# A nanobody at the hydrophobic face of a Gemella DUF2922 protein

A phenylalanine in a loop is the only aromatic residue at the site studied here, on a DUF2922 domain-containing protein from Gemella. The rest of the site is largely aliphatic, with lysine, serine and threonine among the leucines, isoleucines and valines.

Target sequence: MEKKLNIYFTTDNKKTYHITLSFPKDDLSKSTVEAVAKKIVDTKVLNNDKHTLTGFKKATYTTREVSELQ

Starting nanobody: EVQLVESGGGLVQPGGSLRLSCAASGFTFNKYFVIHWVRRAPGKGEELVARISIKDGTTYYADSVKGRFTISADISKNTAYLQMNSLRVEDTAVYYCARGFDLGGDEYLYFGIDHWGQGTLVTVSS

Co-folded model of the target and the binder:
């Protein structure tokens, strides 16, 4: 089963920006993900000439499962 | 913008060696980044092979490659490498360079991968 973590941010142009993380750490809590998002915002590591991240919006998991019909 | 370009793949016999390169552009290697090598064998999912933290050079390897593969980075060239020795048929895969983050603190290390290269094919066959 594949599991990906999506972290959504608010931006300075009032849009939403997200990153999708493959191989997320196991057993992540919402508070841990919010802390990571805050660090991403504070370090400006993802800022560029198109957007400035201003805050955390939400986080979701995406899982993929394929089942063969019998 | 952010690009990771892999090179160095090819056909090699079992027991042989290859060195993969990953040239980064659109960002500069710095203390906030981790570089991964990930592989996908035909018909299989993704396997995390190795990673290196740019902050201090700390490395990790999957058990399947430990002792045979070595990850490194050259910050001045904005390039990461995977030296693959003693190659086996089961190492046949597309190898991807991938970017992640080291944001400090043990809880936040190696949180995941946000950008991938196009991949380079490694075929290990007689």

Structures and outcomes alike are computed rather than measured, with each effect reflecting how a predictive model rates the interface. Numbering runs sequentially along each chain and follows no antibody scheme.

In the starting model, the binder's framework rests against target Phe23, and its first complementarity-determining loop, CDR1, meets target Thr43 and Val45. The long CDR3 covers much of the remaining site, with binder Ile113 forming a backbone hydrogen bond to target Ser22. Each trial makes substitutions in the best binder so far, called the current lead.

## CDR3 across the helix and strands

Trial 1 makes L103Y. The binder's leucine lies against target Lys39 and Ile40, and its backbone hydrogen-bonds to that lysine. The substitution is expected to reduce affinity and is set aside. The variant cannot be placed reliably on the target, so a poor fit of the larger ring in this version of the loop is only a conjecture.

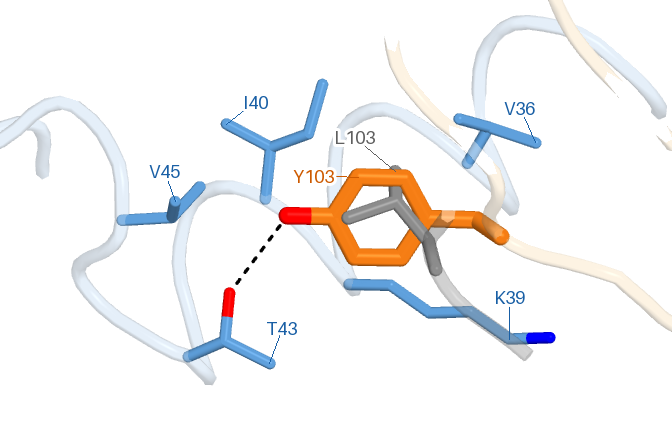
L103Y near target Val36, Lys39, Ile40, Thr43 and Val45, with the old side chain gray, the new one orange and target residues blue. These views use one predicted model apiece and draw its polar contacts as dashes; the discussion ignores those that don't recur across predictions.

Trial 2 combines F101N/E107Y/L109W/D114I. Binder Phe101 contacts target Val45 and Leu46, and the backbone of binder Glu107 bonds to target Lys25. Binder Leu109 only grazes that lysine, as Asp114 does target Thr20 and Leu21. The result is a predicted loss, and the starting design remains the current lead. No dependable binding geometry emerges. Trading a hydrophobic ring for a polar amide at 101 is a plausible cause, but it is not isolated.

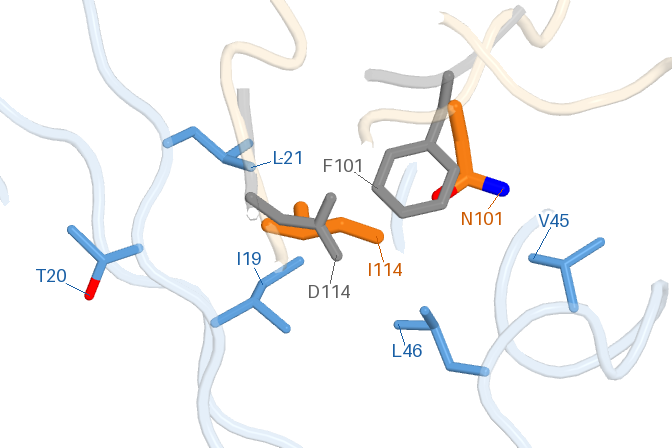
D114I and F101N beside target Ile19, Thr20, Leu21, Val45 and Leu46.

Trial 3 introduces G100S/L103Y/Y110Q/F111L. In the binder, Gly100 has no persistent partner, Leu103 meets target Lys39 and Ile40, and Tyr110 brushes target Lys25. Binder Phe111 sits among target Leu5, Ile7, Leu21, Leu28 and Val36. Together the substitutions are expected to enhance affinity, and all four pass into the current lead.

Binder Tyr103 still contacts target Lys39 and Ile40 and adds packing and a hydrogen bond with Thr43. Binder Gln110 lies against target Lys25 and pairs with its backbone, while binder Glu107 loses its bond there. Binder Leu111 settles among target Leu5, Leu28, Val33 and Val36. Although binder Ser100 makes no lasting contact, its neighbour Phe101 now reaches target Ile19. The loop seems to reseat as a unit, so no one substitution earns the credit, and L103Y, unfavorable alone, is accommodated in this company.

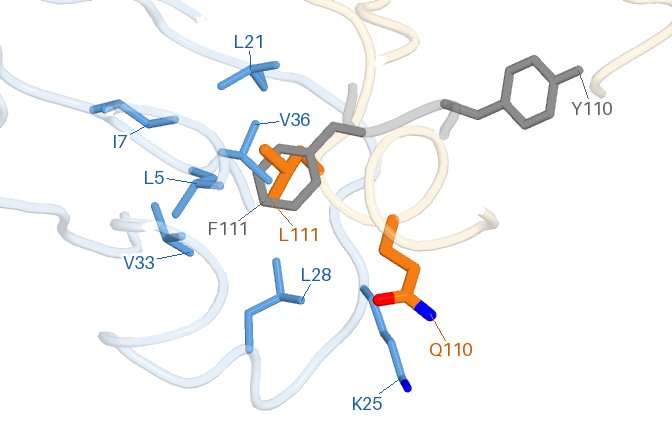
F111L and Y110Q with target Leu5, Ile7, Leu21, Lys25, Leu28, Val33 and Val36.

Trial 4 applies F101I/Y103F/Y108N/L111F. Binder Phe101 now spans target Ile19, Leu21, Ile40, Val45 and Leu46. Binder Tyr103 and Leu111 hold the contacts just described, whereas Tyr108 has no stable partner. A predicted loss follows, and the set is dropped. In the variant, Ile101 reaches only target Val45 and Leu46, Phe103 stays on the helix without the hydrogen bond, Asn108 skims target Val36, and Phe111 lacks consistent contact. Reduced packing at 101 and 111 may account for the outcome.

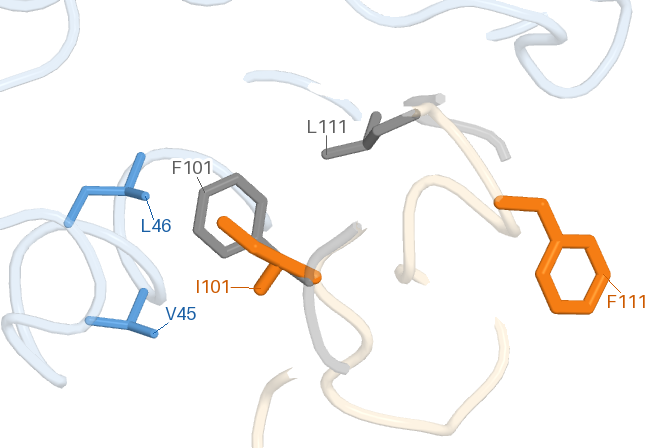
L111F and F101I with target Val45 and Leu46, the old binder superimposed on the new pose.

Trial 5 tests L111D, at the binder leucine surrounded by target Leu5, Leu28, Val33 and Val36. It is expected to reduce affinity greatly and is not kept. The model finds no convincing complex, probably because a carboxylate would have to shed its water among side chains that offer no polar compensation.

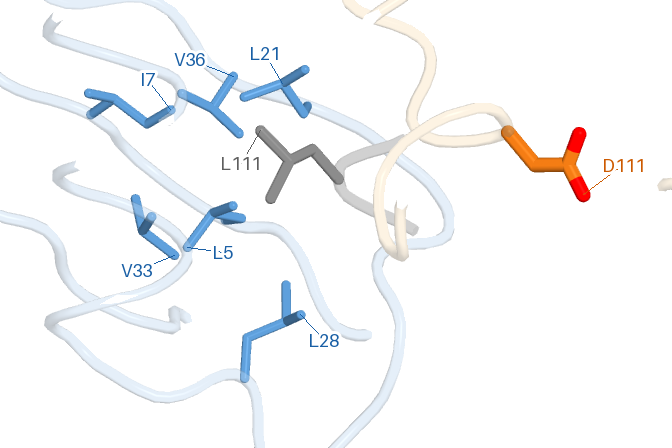
L111D, with the variant laid onto the earlier design's pose, among target Leu5, Ile7, Leu21, Leu28, Val33 and Val36.

Trial 6 is the reversion Y103L, removing a ring that contacts target Lys39, Ile40 and Thr43 and hydrogen-bonds to the last. Predicted affinity is essentially unchanged, and the current lead retains tyrosine. Leucine keeps target Lys39 and Ile40 but gives up Thr43. That hydrogen bond therefore appears to add little overall, and the tyrosine is unlikely to explain the predicted gain in trial 3.

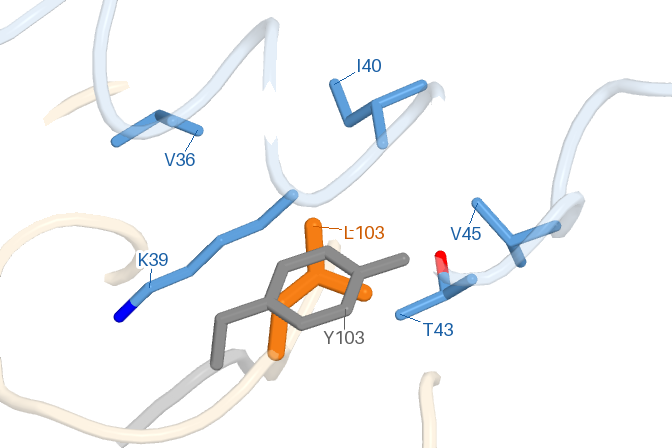
Y103L alongside target Val36, Lys39, Ile40, Thr43 and Val45.

Trial 7 reverses a charge with E107R, where the binder's glutamate has only marginal contact with target Val36. The prediction is neutral, so glutamate stays. Arginine finds no regular partner, which suggests that the position is exposed enough in this design to accept either charge.

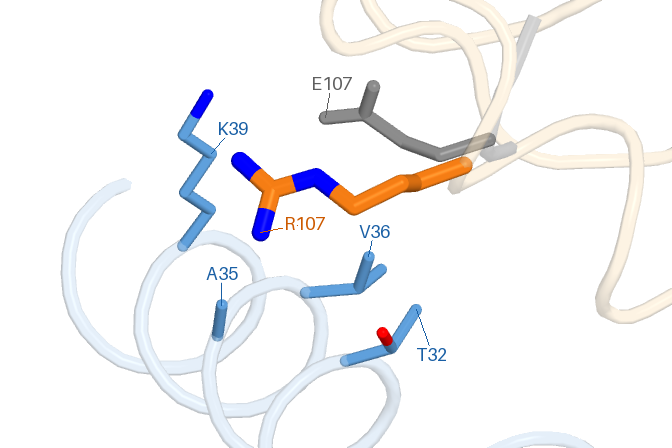
E107R near target Thr32, Ala35, Val36 and Lys39.

## CDR1 and the aliphatic patches

Trial 8 turns to CDR1 with F33H, at a binder ring that rests on target Val45. The predicted loss is large, and the current lead stands. The variant has no trustworthy placement. Histidine is aromatic but smaller and more polar, so aromatic character alone seems insufficient beside this valine.

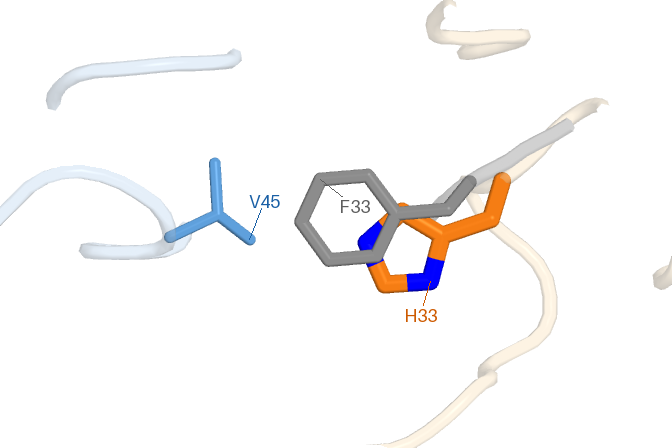
F33H next to target Val45.

Trial 9 joins Y32R/F101Y/Y103L/I113L. Binder Tyr32 covers target Thr43 and Val45, Phe101 bridges the aliphatic patch from target Ile19 to Leu46, Tyr103 lies on the helix, and Ile113 pairs with the backbone of target Ser22. The combination is expected to reduce affinity sharply and is discarded. Its contacts cannot be assigned with confidence. Because Y103L alone is neutral, suspicion falls on the others, perhaps the charge at 32 or the hydroxyl brought into nonpolar surroundings at 101.

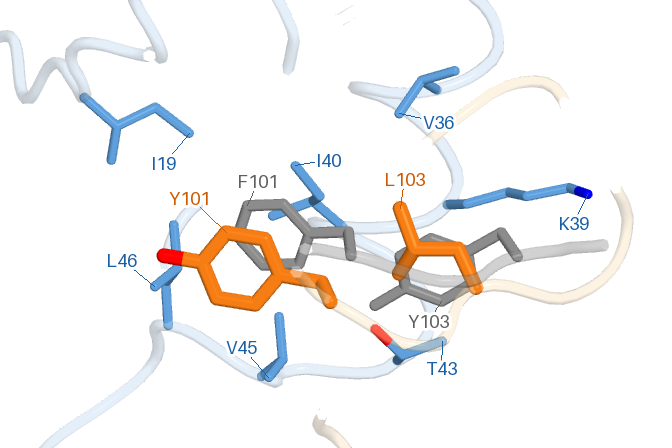
Y103L and F101Y with target Ile19, Val36, Lys39, Ile40, Thr43, Val45 and Leu46.

Trial 10 makes L111M, again at the contact with target Leu5, Leu28, Val33 and Val36. This gives a predicted loss, and leucine is retained. Methionine touches the same residues, while binder Tyr103 loses its packing against target Thr43. Given trial 6, these contacts explain little, although the cost of ordering a more flexible side chain could contribute.

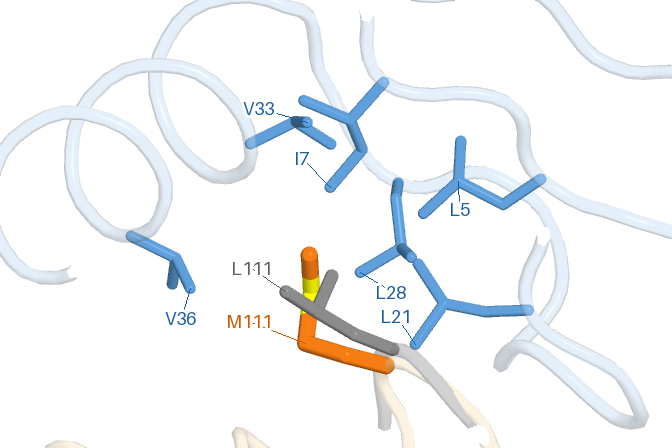
L111M among target Leu5, Ile7, Leu21, Leu28, Val33 and Val36.

Trial 11 comprises Y32Q/R99G/F101P/Y103V. Binder Tyr32 meets target Thr43 and Val45, Arg99 lightly touches target Leu46, and Phe101 and Tyr103 occupy the aliphatic patch and helix as before. These substitutions are expected to reduce affinity, and none is carried forward.

Binder Gln32 contacts target Val45 and bonds to its backbone, but Pro101 keeps only target Val45 and Leu46, and Val103 only target Lys39 and Ile40. Binder Tyr108 gains target Leu21 and Ile40, and binder Leu111 also reaches that leucine. Meanwhile, binder Ile113 and Trp116 lose their hydrogen bonds to target Ser22. The new packing apparently fails to repay what the rearrangement costs.

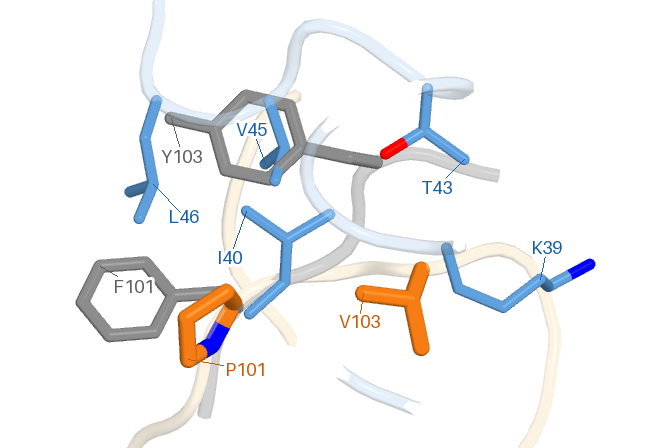
Y103V and F101P with target Lys39, Ile40, Thr43, Val45 and Leu46, the old binder superimposed on the new pose.

Trial 12 examines F101L alone, replacing the ring that contacts target Ile19, Leu21, Ile40, Val45 and Leu46. A large predicted loss leaves the current lead in place. No reliable complex is obtained. Since leucine is also hydrophobic, the position probably needs the reach and flat surface of phenylalanine to engage strand, helix and loop together.

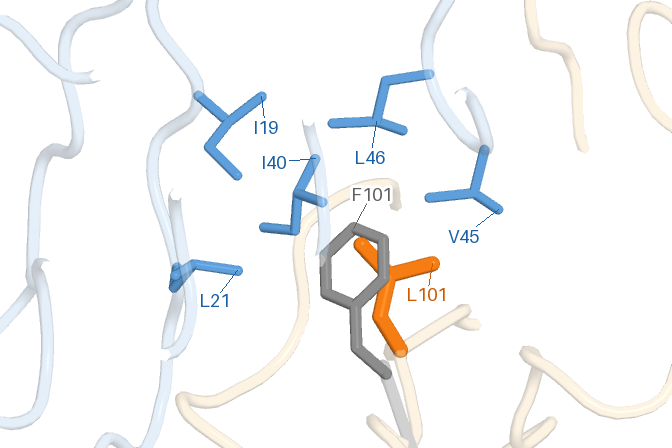
F101L amid target Ile19, Leu21, Ile40, Val45 and Leu46.

## The middle of CDR3 and its flanks

Trial 13 makes Y108G. This binder tyrosine lies on target Ala35 and Val36 in the starting design but has no sustained contact in the current lead. Its removal is expected to enhance affinity greatly, and the variant becomes the current lead.

Binder Gly108 only grazes target Val36, but its neighbour Glu107 now packs against that valine. In this design the glutamate also forms a salt bridge with target Lys39. Removing an unengaged ring, or allowing backbone angles that favor glycine, may let the loop settle closer to the helix. A substitution can thus matter through the contacts its neighbours make.

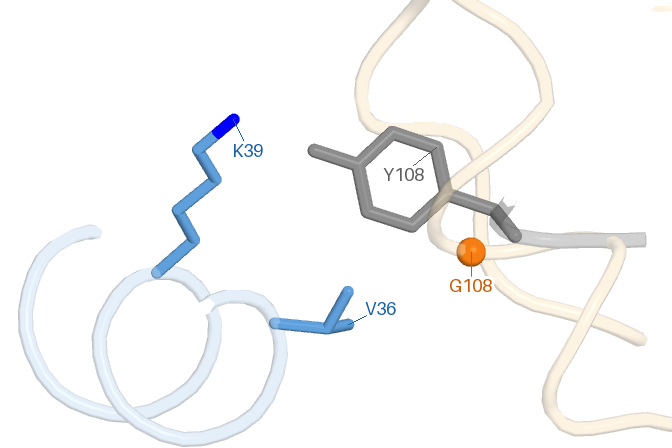
Y108G near target Val36 and Lys39.

Trial 14 applies R99D/F101V/Y103F/G112T. Binder Arg99 brushes target Leu46, and Gly112 skims the target from Leu21 to Pro24. Binder Phe101 fills its usual patch, while Tyr103 contacts target Val36, Lys39, Ile40 and Thr43. The outcome is a large predicted loss, and the set is rejected. With no credible pose the cause remains open, though shrinking residue 101 echoes trial 12 and a side chain at 112 could crowd the target.

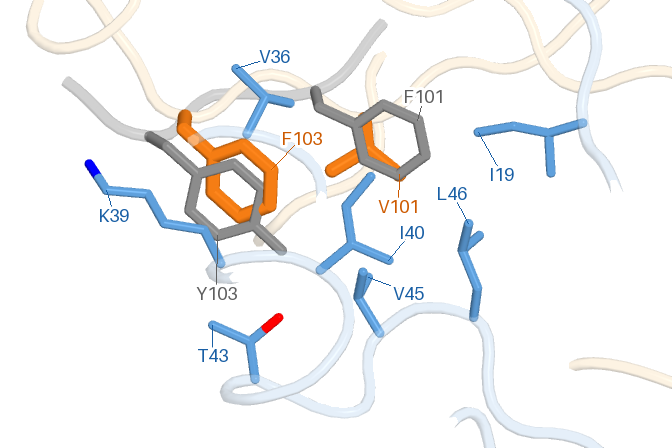
Y103F and F101V with target Ile19, Val36, Lys39, Ile40, Thr43, Val45 and Leu46.

## Contacts around target Lys39 and Val45

Trial 15 tests F33V, at the binder's CDR1 contact with target Val45. Valine is expected to reduce affinity severely and is not adopted. The model cannot settle on a binding arrangement. Taken with F33H, this suggests that the position needs both bulk and nonpolar character, possibly to support the binder's own loops as well as to touch the target.

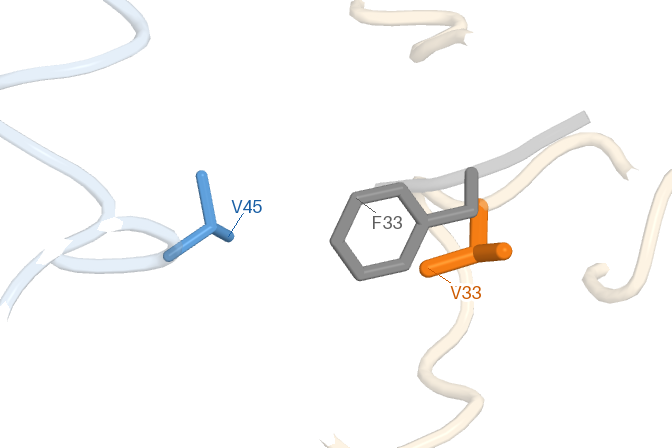
F33V beside target Val45.

Trial 16 shortens an acidic side chain with E107D. The binder's glutamate lies against target Val36 and forms the salt bridge to Lys39. There is a predicted loss, so glutamate remains. Aspartate preserves both interactions, and the contacts do not explain the difference. The shorter chain might reach its partners with poorer geometry, a constraint not evident in trial 7, before the glycine at 108.

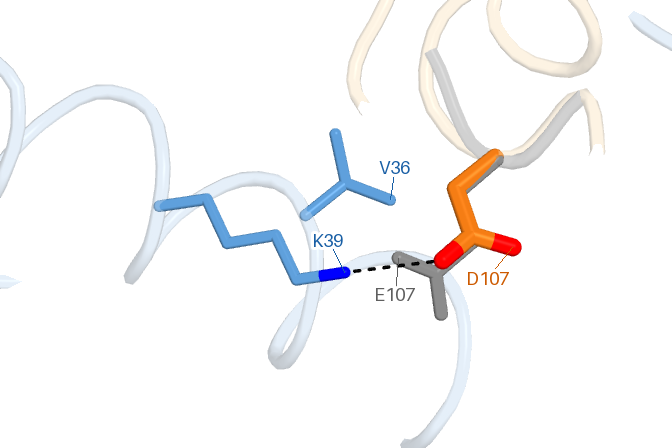
E107D with target Val36 and Lys39.

Trial 17 combines F101L/Y103L/Q110Y/L111F. Binder Phe101 and Tyr103 hold the aliphatic patch and helix. Binder Gln110 bonds to the backbone of target Lys25 and contacts both it and Leu28, while binder Leu111 meets target Leu5 and Val36. The predicted loss is large, and the current lead is unchanged.

In the variant, Leu101 retains only target Ile40 and Leu46, Leu103 only target Lys39 and Ile40, and Tyr110 loses the backbone bond. Binder Phe111 shifts to target Leu28, Thr32 and Val36. Elsewhere, binder Leu48 gains target Phe23 and the backbone of binder Gly104 bonds to target Lys39, but binder Glu46 approaches the like-charged target Glu2. F101L could be sufficient, judging from trial 12, though the effects cannot be separated here.

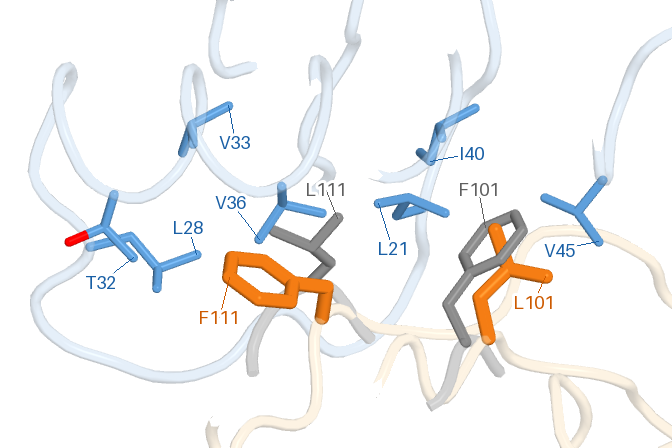
L111F and F101L with target Leu21, Leu28, Thr32, Val33, Val36, Ile40 and Val45.

Trial 18 introduces F33I/R99K/E107D/G112E. Binder Phe33 contacts target Val45, and Glu107 engages target Val36 and Lys39. Binder Arg99 lies at the edge of target Leu46, and Gly112 just reaches target Leu21 through Pro24. The set is expected to reduce affinity greatly and is dropped. No well-defined complex results. Earlier single substitutions implicate 33 and 107, and a glutamate in place of glycine may add crowding.

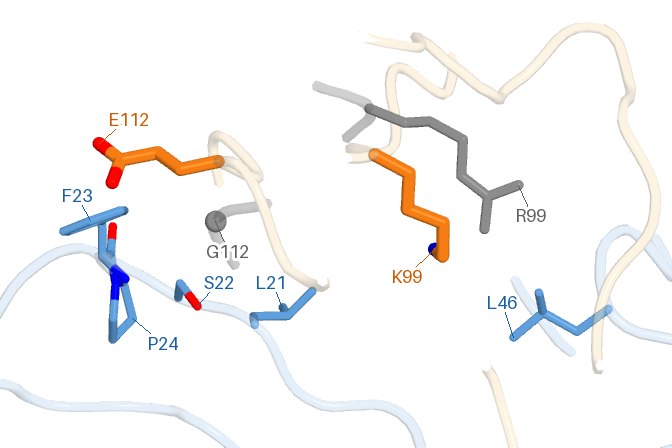
G112E and R99K near target Leu21, Ser22, Phe23, Pro24 and Leu46.

Trial 19 makes Y32A, truncating the binder ring that covers target Thr43 and Val45. It brings a large predicted loss, and tyrosine is kept. Alanine touches only the valine. Binder Phe101 loses target Val45 and binder Glu107 loses target Val36, although binder Leu111 gains target Ile7. These distant changes suggest that the CDR1 tyrosine helps position CDR3.

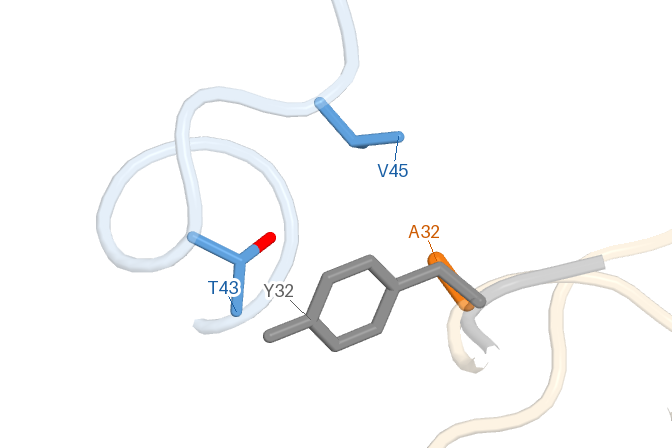
Y32A beside target Thr43 and Val45.

## The interface as a whole

The best design is the one from trial 13, carrying G100S/L103Y/Y108G/Y110Q/F111L. It shows a large predicted gain in affinity over the start, and its modelled interface is moderately confident.

Its sequence is: EVQLVESGGGLVQPGGSLRLSCAASGFTFNKYFVIHWVRRAPGKGEELVARISIKDGTTYYADSVKGRFTISADISKNTAYLQMNSLRVEDTAVYYCARSFDYGGDEGLQLGIDHWGQGTLVTVSS

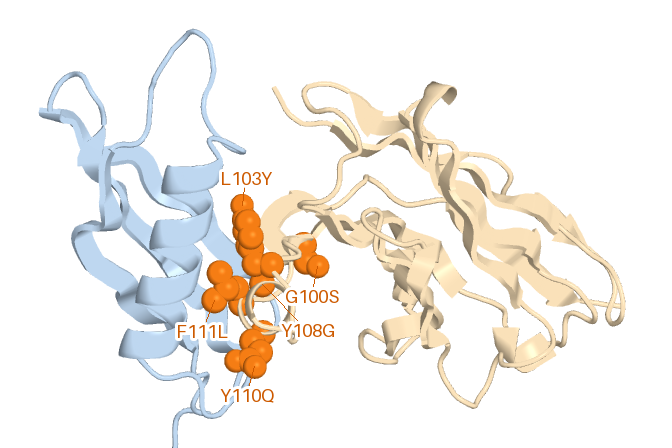
The whole final complex, with the target pale blue, the binder pale orange and side chains that differ from the start as orange spheres.

The predictions favor a binder that gathers three aromatic rings around target Val45: Tyr32 and Phe33 from CDR1, and Phe101 from CDR3, which extends to target Ile19, Leu21, Ile40 and Leu46. At binder position 111 they favor leucine, facing target Leu5 and Val36. Position 103 appears more permissive, accepting tyrosine or leucine against target Lys39 and Ile40 once the other trial 3 substitutions are present. Glycine is favored at 108, and alongside it glutamate is preferred to aspartate at 107, opposite target Lys39.

The best model also keeps backbone bonds from binder Gln110 and Ile113 to target Lys25 and Ser22, respectively, and framework contact from Trp116 to target Ser22 and Phe23, although none is tested alone. The predictions argue against smaller or more polar replacements for the three rings, and against aspartate or methionine at 111. Less certainly, because the evidence comes only from combined substitutions, they also discourage restoring phenylalanine at 111 or adding a side chain at 112.